Changing a nanobody against a DUF2750 domain-containing protein

The surface this nanobody covers is made of strands, their neighbouring loops and a helical stretch, with charged and hydrophobic side chains lying close together. It belongs to a DUF2750 domain-containing protein from Rubritalea. Nothing here is measured: every structure and every effect on binding is a prediction.

Target sequence: MTPAQREHVTSLTAAERHFHFIDKVVEHQAVWTLKKGEELLLFRDDNGKMSIPVWPHPDYAQVIAPSTWRNASVMRIDLDSFLNRTLPSCVKDDVHFLVFPVSDKKGNVVAAKDLQQELSDALENAKNKKPRTLDDLPTLPDDFIAQL

Starting nanobody: EVQLQASGGGLVQAGGSLRLSCAASGRTEEILKVAWFRQAPGKEREFVTAIIRSSGKTSYTDSVKGRFTISRDNAKNTVYLEMNSLKPEDTAVYYCATQVYFSLDDDNPEKHFNYWGQGTQVTVSS

Computed backbone of the complex, before any changes:
């Protein structure tokens, strides 16, 4: 990721990044997170919630993880597995999600049940080709995904 | 690292009660949940109950619901298992374990648990 691309993504608000996360996850049918060994990385956020960081593309995770979550590697979870395995387990265990952080563990923290509902709704809307409510927000370049 | 010390086992007559303790030390801030497992002679170790450290939400295997109660004292980093209306089939070595990472493999519940205590024997006589 170029310095200009990093500066652009860091200029977005947490709400804008959250919207882009939902949009891109549905489009690409994948969620990106961190692992240590064979297991997902958990951390305690500033509010005391156990949380998993998630991104819509591996480049964002690869940029921020070395400074914030040392010795973690980037992991892809397909959307079907995320919706049907990861999210239900997180609801059961009271695990939250830090959505699309770009610096210092900053971003929207959402409960697994809420994220499950948002992604399910967005997936259904995409299948029905309904207009998005935030269509005027800037979109992130798709060329990050093409490079992977 | 998390270290766990299970205690409180013993011999009790059917219908009796026991209280087990699981004290945690080390990097206890990393604990997501604490569970009790048990292993009867000649059987595989099985899940009994768990508690989520942050929320206090609990889960129980069907055979112990209504008889066993798990609780926590986060200030003491200790989890308790109150066992009431004990039956001979509850006879087992009881283990406490902690989960500090999140596993997607749900085929075997004990694979989710990273640190294990020494067992404590519970024997229920008829």
């Amino acid at each position: 990721m170029t310095p200009a691309q990093r500066e652009h993504v860091t200029s977005l608000t947490a709400a804008e990044r959250h919207f882009h996360f939902i949009d891109k996850v549905v489009e690409h049918q994948a969620v990106w997170t961190l692992k240590k060994g064979e297991e997902l990385l958990l951390f305690r956020d500033d509010n005391g919630k156990m949380s998993i960081p998630v991104w819509p593309h591996p480049d964002y995770a690869q940029v921020i993880a070395p400074s914030t979550w040392r010795n973690a590697s980037v992991m892809r979870i397909d959307l079907d597995s995320f919706l049907n395995r990861t999210l239900p387990s997180c609801v059961k265990d009271d695990v939250h999600f830090l959505v699309f952080p770009v610096s210092d563990k900053k971003g929207n923290v959402v409960a697994a049940k809420d994220l499950q509902q948002e992604l399910s709704d967005a997936l259904e809307n995409a299948k029905n080709k309904k207009p998005r409510t935030l269509d005027d927000l800037p979109t992130l370049p798709d060329d990050f995904i093409a490079q992977l | 690292e998390v270290q766990l010390q299970a205690s409180g086992g013993g011999l009790v007559q059917a219908g009796g009660s026991l209280r087990l303790s699981c004290a945690a030390s080390g990097r206890t801030e990393e604990i997501l949940k604490v569970a009790w497992f048990r292993q009867a002679p000649g059987k595989e170790r099985e899940f009994v109950t768990a508690i989520i450290r942050s929320s206090g939400k609990t889960s129980y295997t069907d055979s112990v619901k209504g008889r066993f109660t798990i609780s926590r004292d986060n200030a003491k980093n200790t989890v308790y298992l109150e066992m009431n209306s004990l039956k001979p089939e509850d006879t087992a070595v009881y283990y406490c374990a902690t989960q500090v990472y999140f596993s997607l493999d749900d085929d075997n519940p004990e694979k989710h648990f990273n640190y294990w205590g020494q067992g404590t024997q519970v024997t229920v006589s008829s």

Residues are numbered sequentially along each chain, without an antibody numbering scheme. Every change is made in the binder, whose three recognition loops are CDR1, CDR2 and CDR3. Each mutant is built on the best design so far and compared with it.

1. What does phenylalanine in place of Leu104, in CDR3, do to the starting design? Predicted binding is improved. The starting nanobody cannot be placed reliably on the target, whereas the mutant settles with Phe104 against the target's helical residues Arg85 and Thr86. A broad, flat ring can rest along the hydrocarbon part of an arginine side chain, which may help to fix the loop. The change is carried forward.

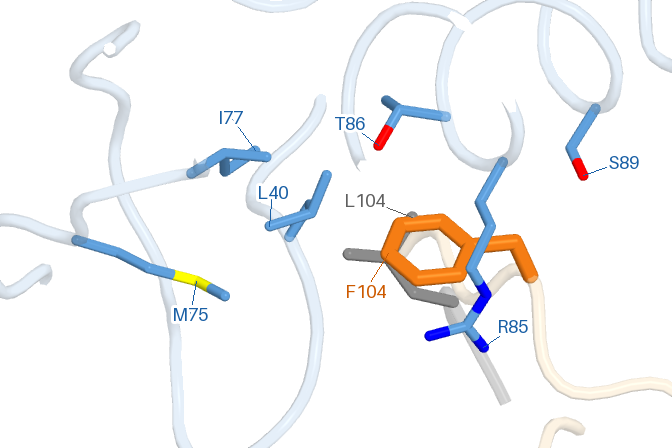
Phenylalanine in place of Leu104 near the target's Leu40, Arg85, Thr86 and Ser89, with the old side chain gray, the new one orange and target residues blue. In every panel, a dashed line is a polar contact in that particular model; the text goes by what most predictions agree on, which may be fewer bonds.

2. How does phenylalanine in place of Leu32 fare in CDR1? Predicted affinity increases greatly. Both side chains lie against the target's Leu42, Met50 and Val95, so the larger ring probably fills this hydrophobic patch more completely. Elsewhere, the binder's Tyr101 and Phe104 gain contact with the target's Leu41 and Ser89, respectively, and its Asp105 forms a salt bridge with Lys92. Hydrogen bonds to the target's Arg44, Asp94 and Glu39 are lost, yet this mutant becomes the best design so far.

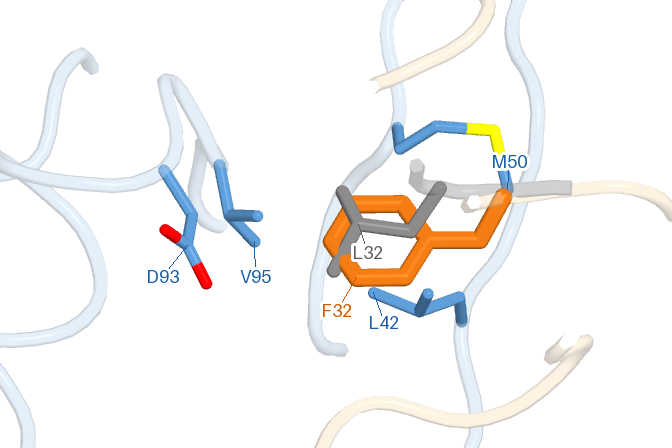
Phenylalanine in place of Leu32, with the target's Leu42, Met50, Asp93 and Val95.

3. What happens with aspartate in place of Glu29 in CDR1 and tyrosine in place of Ser103 in CDR3? Computed binding goes down sharply. Beforehand, Glu29 only grazes the target's Arg44, and Ser103 lightly brushes its Glu39 and Asp93. Afterwards the model finds no dependable arrangement for the complex. One change shortens an acid and the other adds a bulky ring, but this mutant cannot separate their effects. Both are dropped.

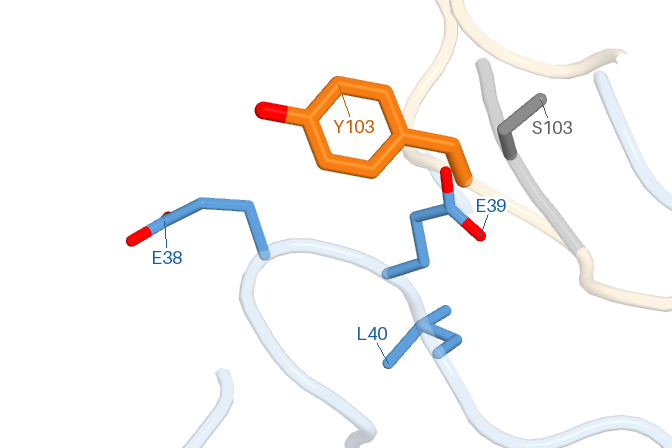
Tyrosine in place of Ser103, with the target's Glu38, Glu39 and Leu40.

4. What follows from aspartate in place of Ser54, in CDR2? Predicted binding is reduced. The serine makes only faint contact with the target's Gly48 and Met50, while the aspartate forms a salt bridge with Arg44. The binder also gains contacts with Arg44, Asp93 and Glu39 through other residues, but its Asp105 and Lys111 lose their salt bridges with the target's Lys92 and Glu38. The new charge pair apparently fails to repay the overall cost, and serine stays.

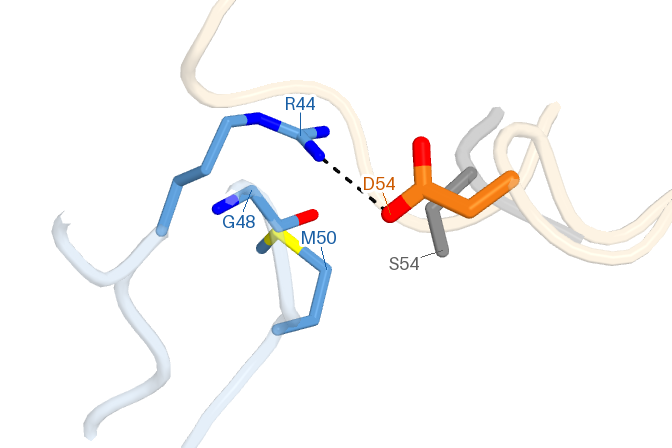
Aspartate in place of Ser54, with the target's Arg44, Gly48 and Met50.

5. How does CDR2 respond to valine in place of the binder's Ile52 and alanine in place of Ser55? Predicted binding is essentially unchanged. Position 52 still rests against the target's Asp93 and position 55 against Asp94, while the binder's Phe32 adds a contact with Asp93. Neither the extra carbon of isoleucine nor the hydroxyl of serine seems essential, although the two are only removed together. The best design so far stays as it is.

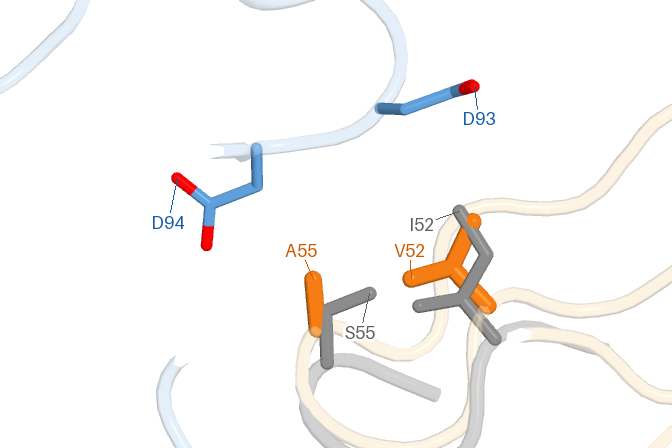
Valine in place of the binder's Ile52 and alanine in place of Ser55, with the target's Asp93 and Asp94.

6. What comes of tryptophan in place of Arg53 in CDR2, together with phenylalanine in place of Asn108 in CDR3? Computed binding goes up. Arg53 holds a positive charge close to the target's Arg44, whereas the neutral tryptophan just brushes that residue. Position 108 has no lasting contact with the target in either form. The binder's Ile31 regains a backbone hydrogen bond to Arg44, Phe32 reaches Asp93, and Asp106 takes over from Asp105 as the partner of the target's Lys92. Relief of charge repulsion is a plausible explanation, but neither change is tested alone. Both are carried forward.

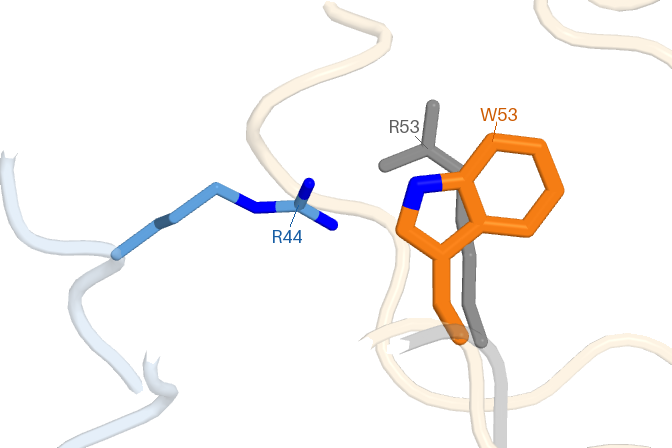
Tryptophan in place of Arg53, with the target's Arg44.

7. What does arginine in place of Ser55 do in CDR2? Predicted affinity decreases. Like the serine, the arginine lies against the target's Asp94, and no salt bridge appears despite their opposite charges. The contacts do not explain the decline, though the tolerance of alanine in mutant 5 suggests that this position suits a small side chain. Serine is kept.

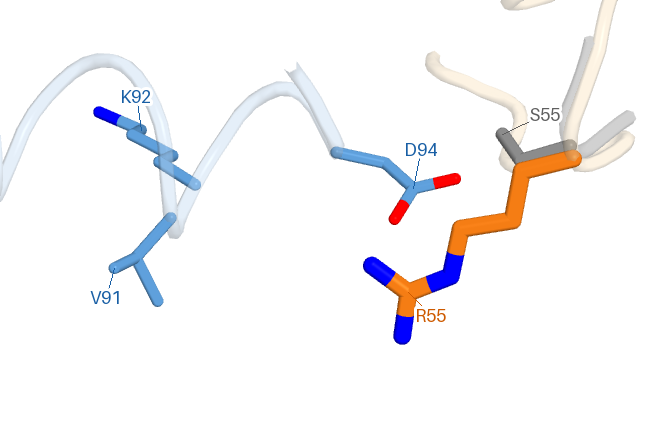
Arginine in place of Ser55, with the target's Val91, Lys92 and Asp94.

8. How does CDR1 take aspartate in place of Glu30 and methionine in place of Phe32? Predicted binding is greatly reduced. Glu30 has only a glancing contact with the target's Met50, but Phe32 sits against Leu42, Met50, Asp93 and Val95. With both replaced, the binder's position on the target becomes uncertain. Given mutant 2, trading the rigid ring for a flexible chain is the likelier cause, though the shorter acid may contribute. Neither change is kept.

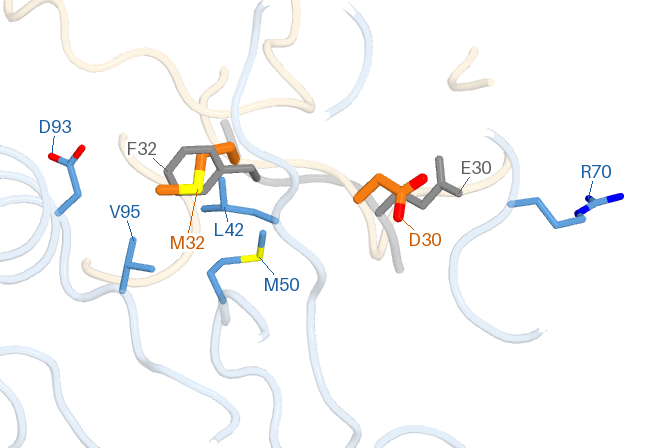
Aspartate in place of Glu30 and methionine in place of Phe32, with the target's Leu42, Met50, Asp93 and Val95.

9. What is the effect of methionine in place of Ser103, in CDR3? Computed binding goes down steeply. The serine is only just in reach of the target's Glu39 and Asp93, yet this single change leaves no trustworthy model of the complex. A residue can evidently matter while touching little, perhaps because its small size or its hydroxyl lets the loop take the shape it needs. Serine remains.

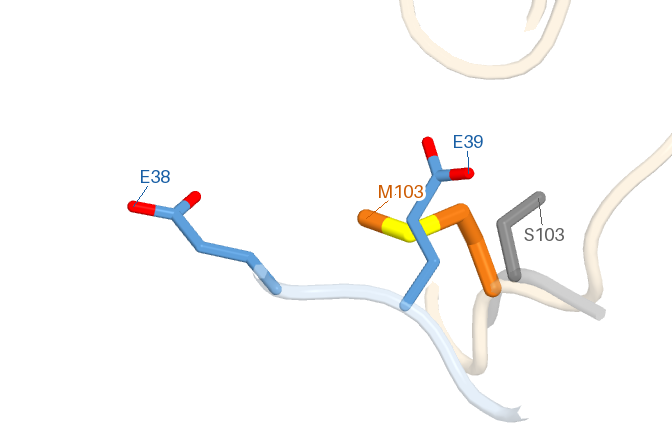
Methionine in place of Ser103, with the target's Glu38 and Glu39.

10. What about alanine in place of Thr58 in CDR2, with leucine back in place of Phe104 in CDR3? Predicted binding is about unchanged. Position 58 makes no persistent contact before or after. Leu104 keeps the ring's contacts with the target's Arg85 and Thr86 but gives up Leu40. The ring that helps in mutant 1 may matter less once the rest of the interface is established, unless the alanine masks a loss. The best design so far retains Thr58 and Phe104.

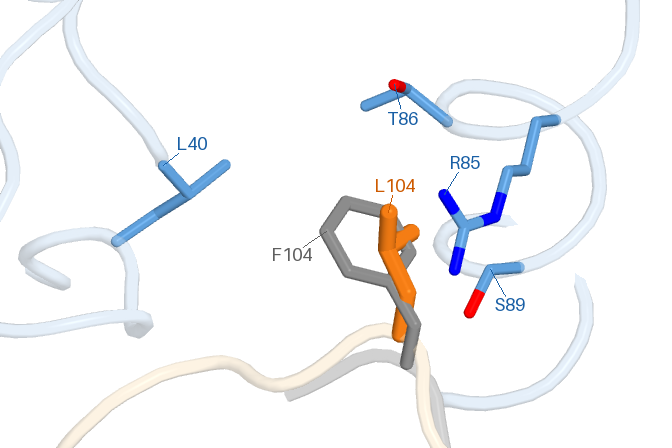
Leucine in place of Phe104, with the target's Leu40, Arg85, Thr86 and Ser89.

11. How does lysine in place of Tyr101 fare in CDR3? Predicted affinity decreases a great deal. The tyrosine spreads across the target's Lys36, Glu39 and Leu41. Lysine keeps only Glu39, with which it forms a salt bridge, and the binder's His112 stops resting against that same glutamate. An exposed charge pair, which competes with water, seems a poor substitute for the broad face of a ring. Tyrosine stays.

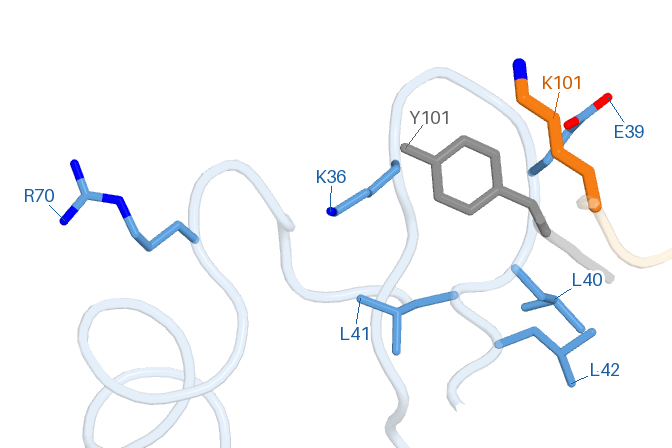
Lysine in place of Tyr101, with the target's Lys36, Glu39 and Leu41.

12. What does tyrosine in place of Ser103 do as the only change? Predicted binding is strongly reduced. Where the serine hardly meets the target, the tyrosine presses against Glu39 and hydrogen-bonds to it. Its neighbours lose out, however: Tyr101 leaves the target's Leu41, and Phe102 loses both its backbone hydrogen bond with Leu40 and its contact with the target's Ile52. Bulk here probably pushes the loop out of position, which would also fit mutants 3 and 9. The change is discarded.

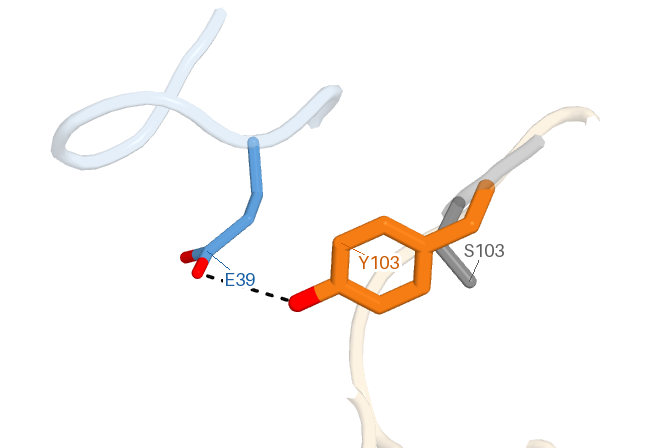
Tyrosine in place of Ser103, with the target's Glu39.

13. What happens in CDR3 with asparagine in place of Val100 and leucine in place of Phe102? Computed binding goes down by a wide margin. Position 100 skims the target's Leu42 either way. Phe102, though, lies among the target's Leu40, Leu42, Ile52, Ser89, Cys90, Asp93 and Val95, and bonds backbone to backbone with Leu40. Leucine retains only Cys90. The binder's Tyr101 also loses Lys36 and Leu41, and the target's Lys92 loses its salt bridge with Asp106 while the binder's like-charged Lys33 comes close. An underfilled pocket is a likely cause, but the asparagine may share the responsibility. Both changes are dropped.

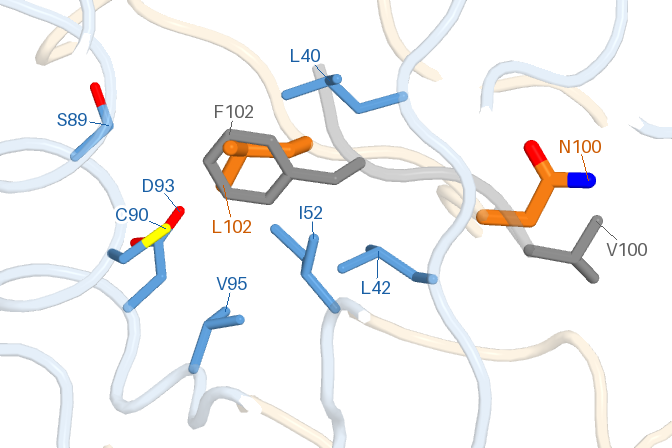
Asparagine in place of Val100 and leucine in place of Phe102, with the target's Leu40, Leu42, Ile52, Cys90 and Val95.

14. What results from leucine in place of Glu29, in CDR1? Predicted affinity decreases sharply. The backbone at this position hydrogen-bonds to the target's Arg44 with either side chain, and the only contact lost is between the binder's Tyr101 and the target's Leu41. That hardly accounts for so large a drop. Glutamate may offer a longer-range attraction to Arg44 or support the shape of CDR1, and it is retained.

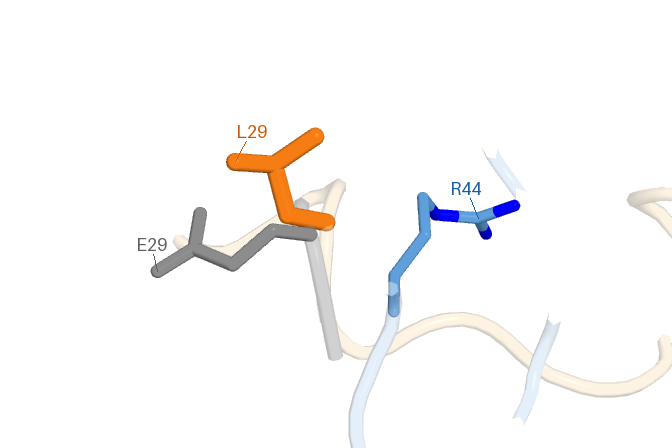
Leucine in place of Glu29, with the target's Arg44.

15. How does glutamate in place of Val100 affect CDR3? Predicted binding is much reduced. Both residues have only marginal contact with the target's Leu42, so the contacts offer no explanation. Valine may brace the loop in a way that a polar side chain cannot, an idea that also fits the asparagine in mutant 13. Valine is kept.

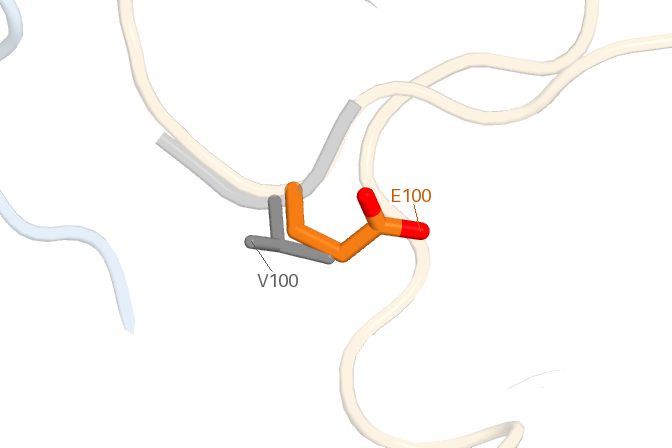
Glutamate in place of Val100, with no target residue near enough to be drawn.

16. What does glutamate in place of Ser54 bring to CDR2? Computed binding goes down. The serine now sits lightly by the target's Gly48 and Asp94, while the glutamate rests against Gly48 and forms a salt bridge with Arg44. As with aspartate in mutant 4, the bridge brings no net gain. The cost of taking an acid out of water, or the nearness of the target's Asp94, may outweigh it. Serine stays.

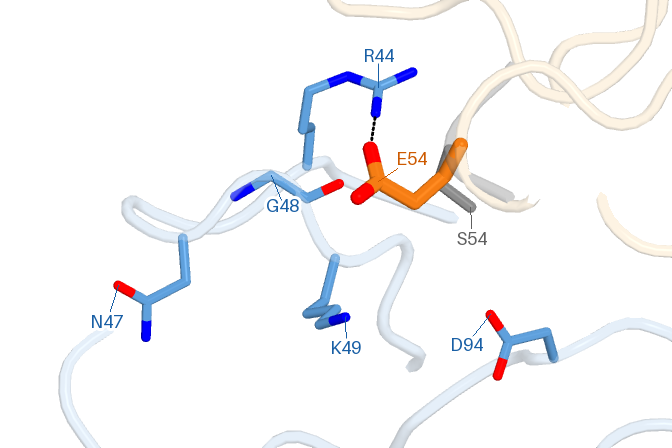
Glutamate in place of Ser54, with the target's Arg44, Gly48 and Asp94.

The best design overall is mutant 6, which has phenylalanine in place of Leu32, Leu104 and Asn108, and tryptophan in place of Arg53. Its predicted binding is greatly improved over the start, and its interface is modelled with confidence.

Final nanobody: EVQLQASGGGLVQAGGSLRLSCAASGRTEEIFKVAWFRQAPGKEREFVTAIIWSSGKTSYTDSVKGRFTISRDNAKNTVYLEMNSLKPEDTAVYYCATQVYFSFDDDFPEKHFNYWGQGTQVTVSS

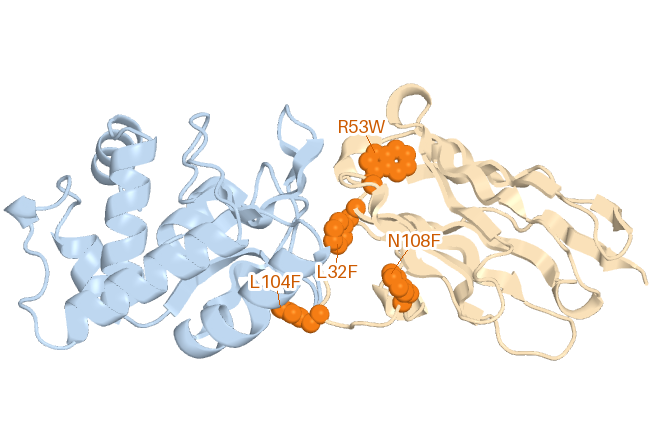
The whole final complex, with the target pale blue, the binder pale orange and the side chains that differ from the start as orange spheres.

So what does this target want from a binder? The predictions favor aromatic rings on its hydrophobic surface: Phe32 against the target's Leu42, Met50 and Val95, Phe102 in the pocket lined by Leu40, Leu42, Ile52 and Cys90, and Tyr101 across Lys36, Glu39 and Leu41. Position 104 suits a hydrophobic side chain against the target's Arg85 and Thr86, with phenylalanine favored at first and leucine apparently tolerated later.

Polar contacts surround these rings in the final model. The backbones of the binder's Glu29 and Ile31 bond to the target's Arg44, Lys33 pairs with Asp93, Asp106 and Lys57 engage Lys92, and His112 bonds to Glu39. The predictions also favor keeping Glu29, Val100 and small residues at binder positions 54, 55 and 103, and probably an uncharged residue at 53. They weigh against bulk at 103, an acid at 54 or 100, arginine at 55, and giving up the ring at 101 for a salt bridge.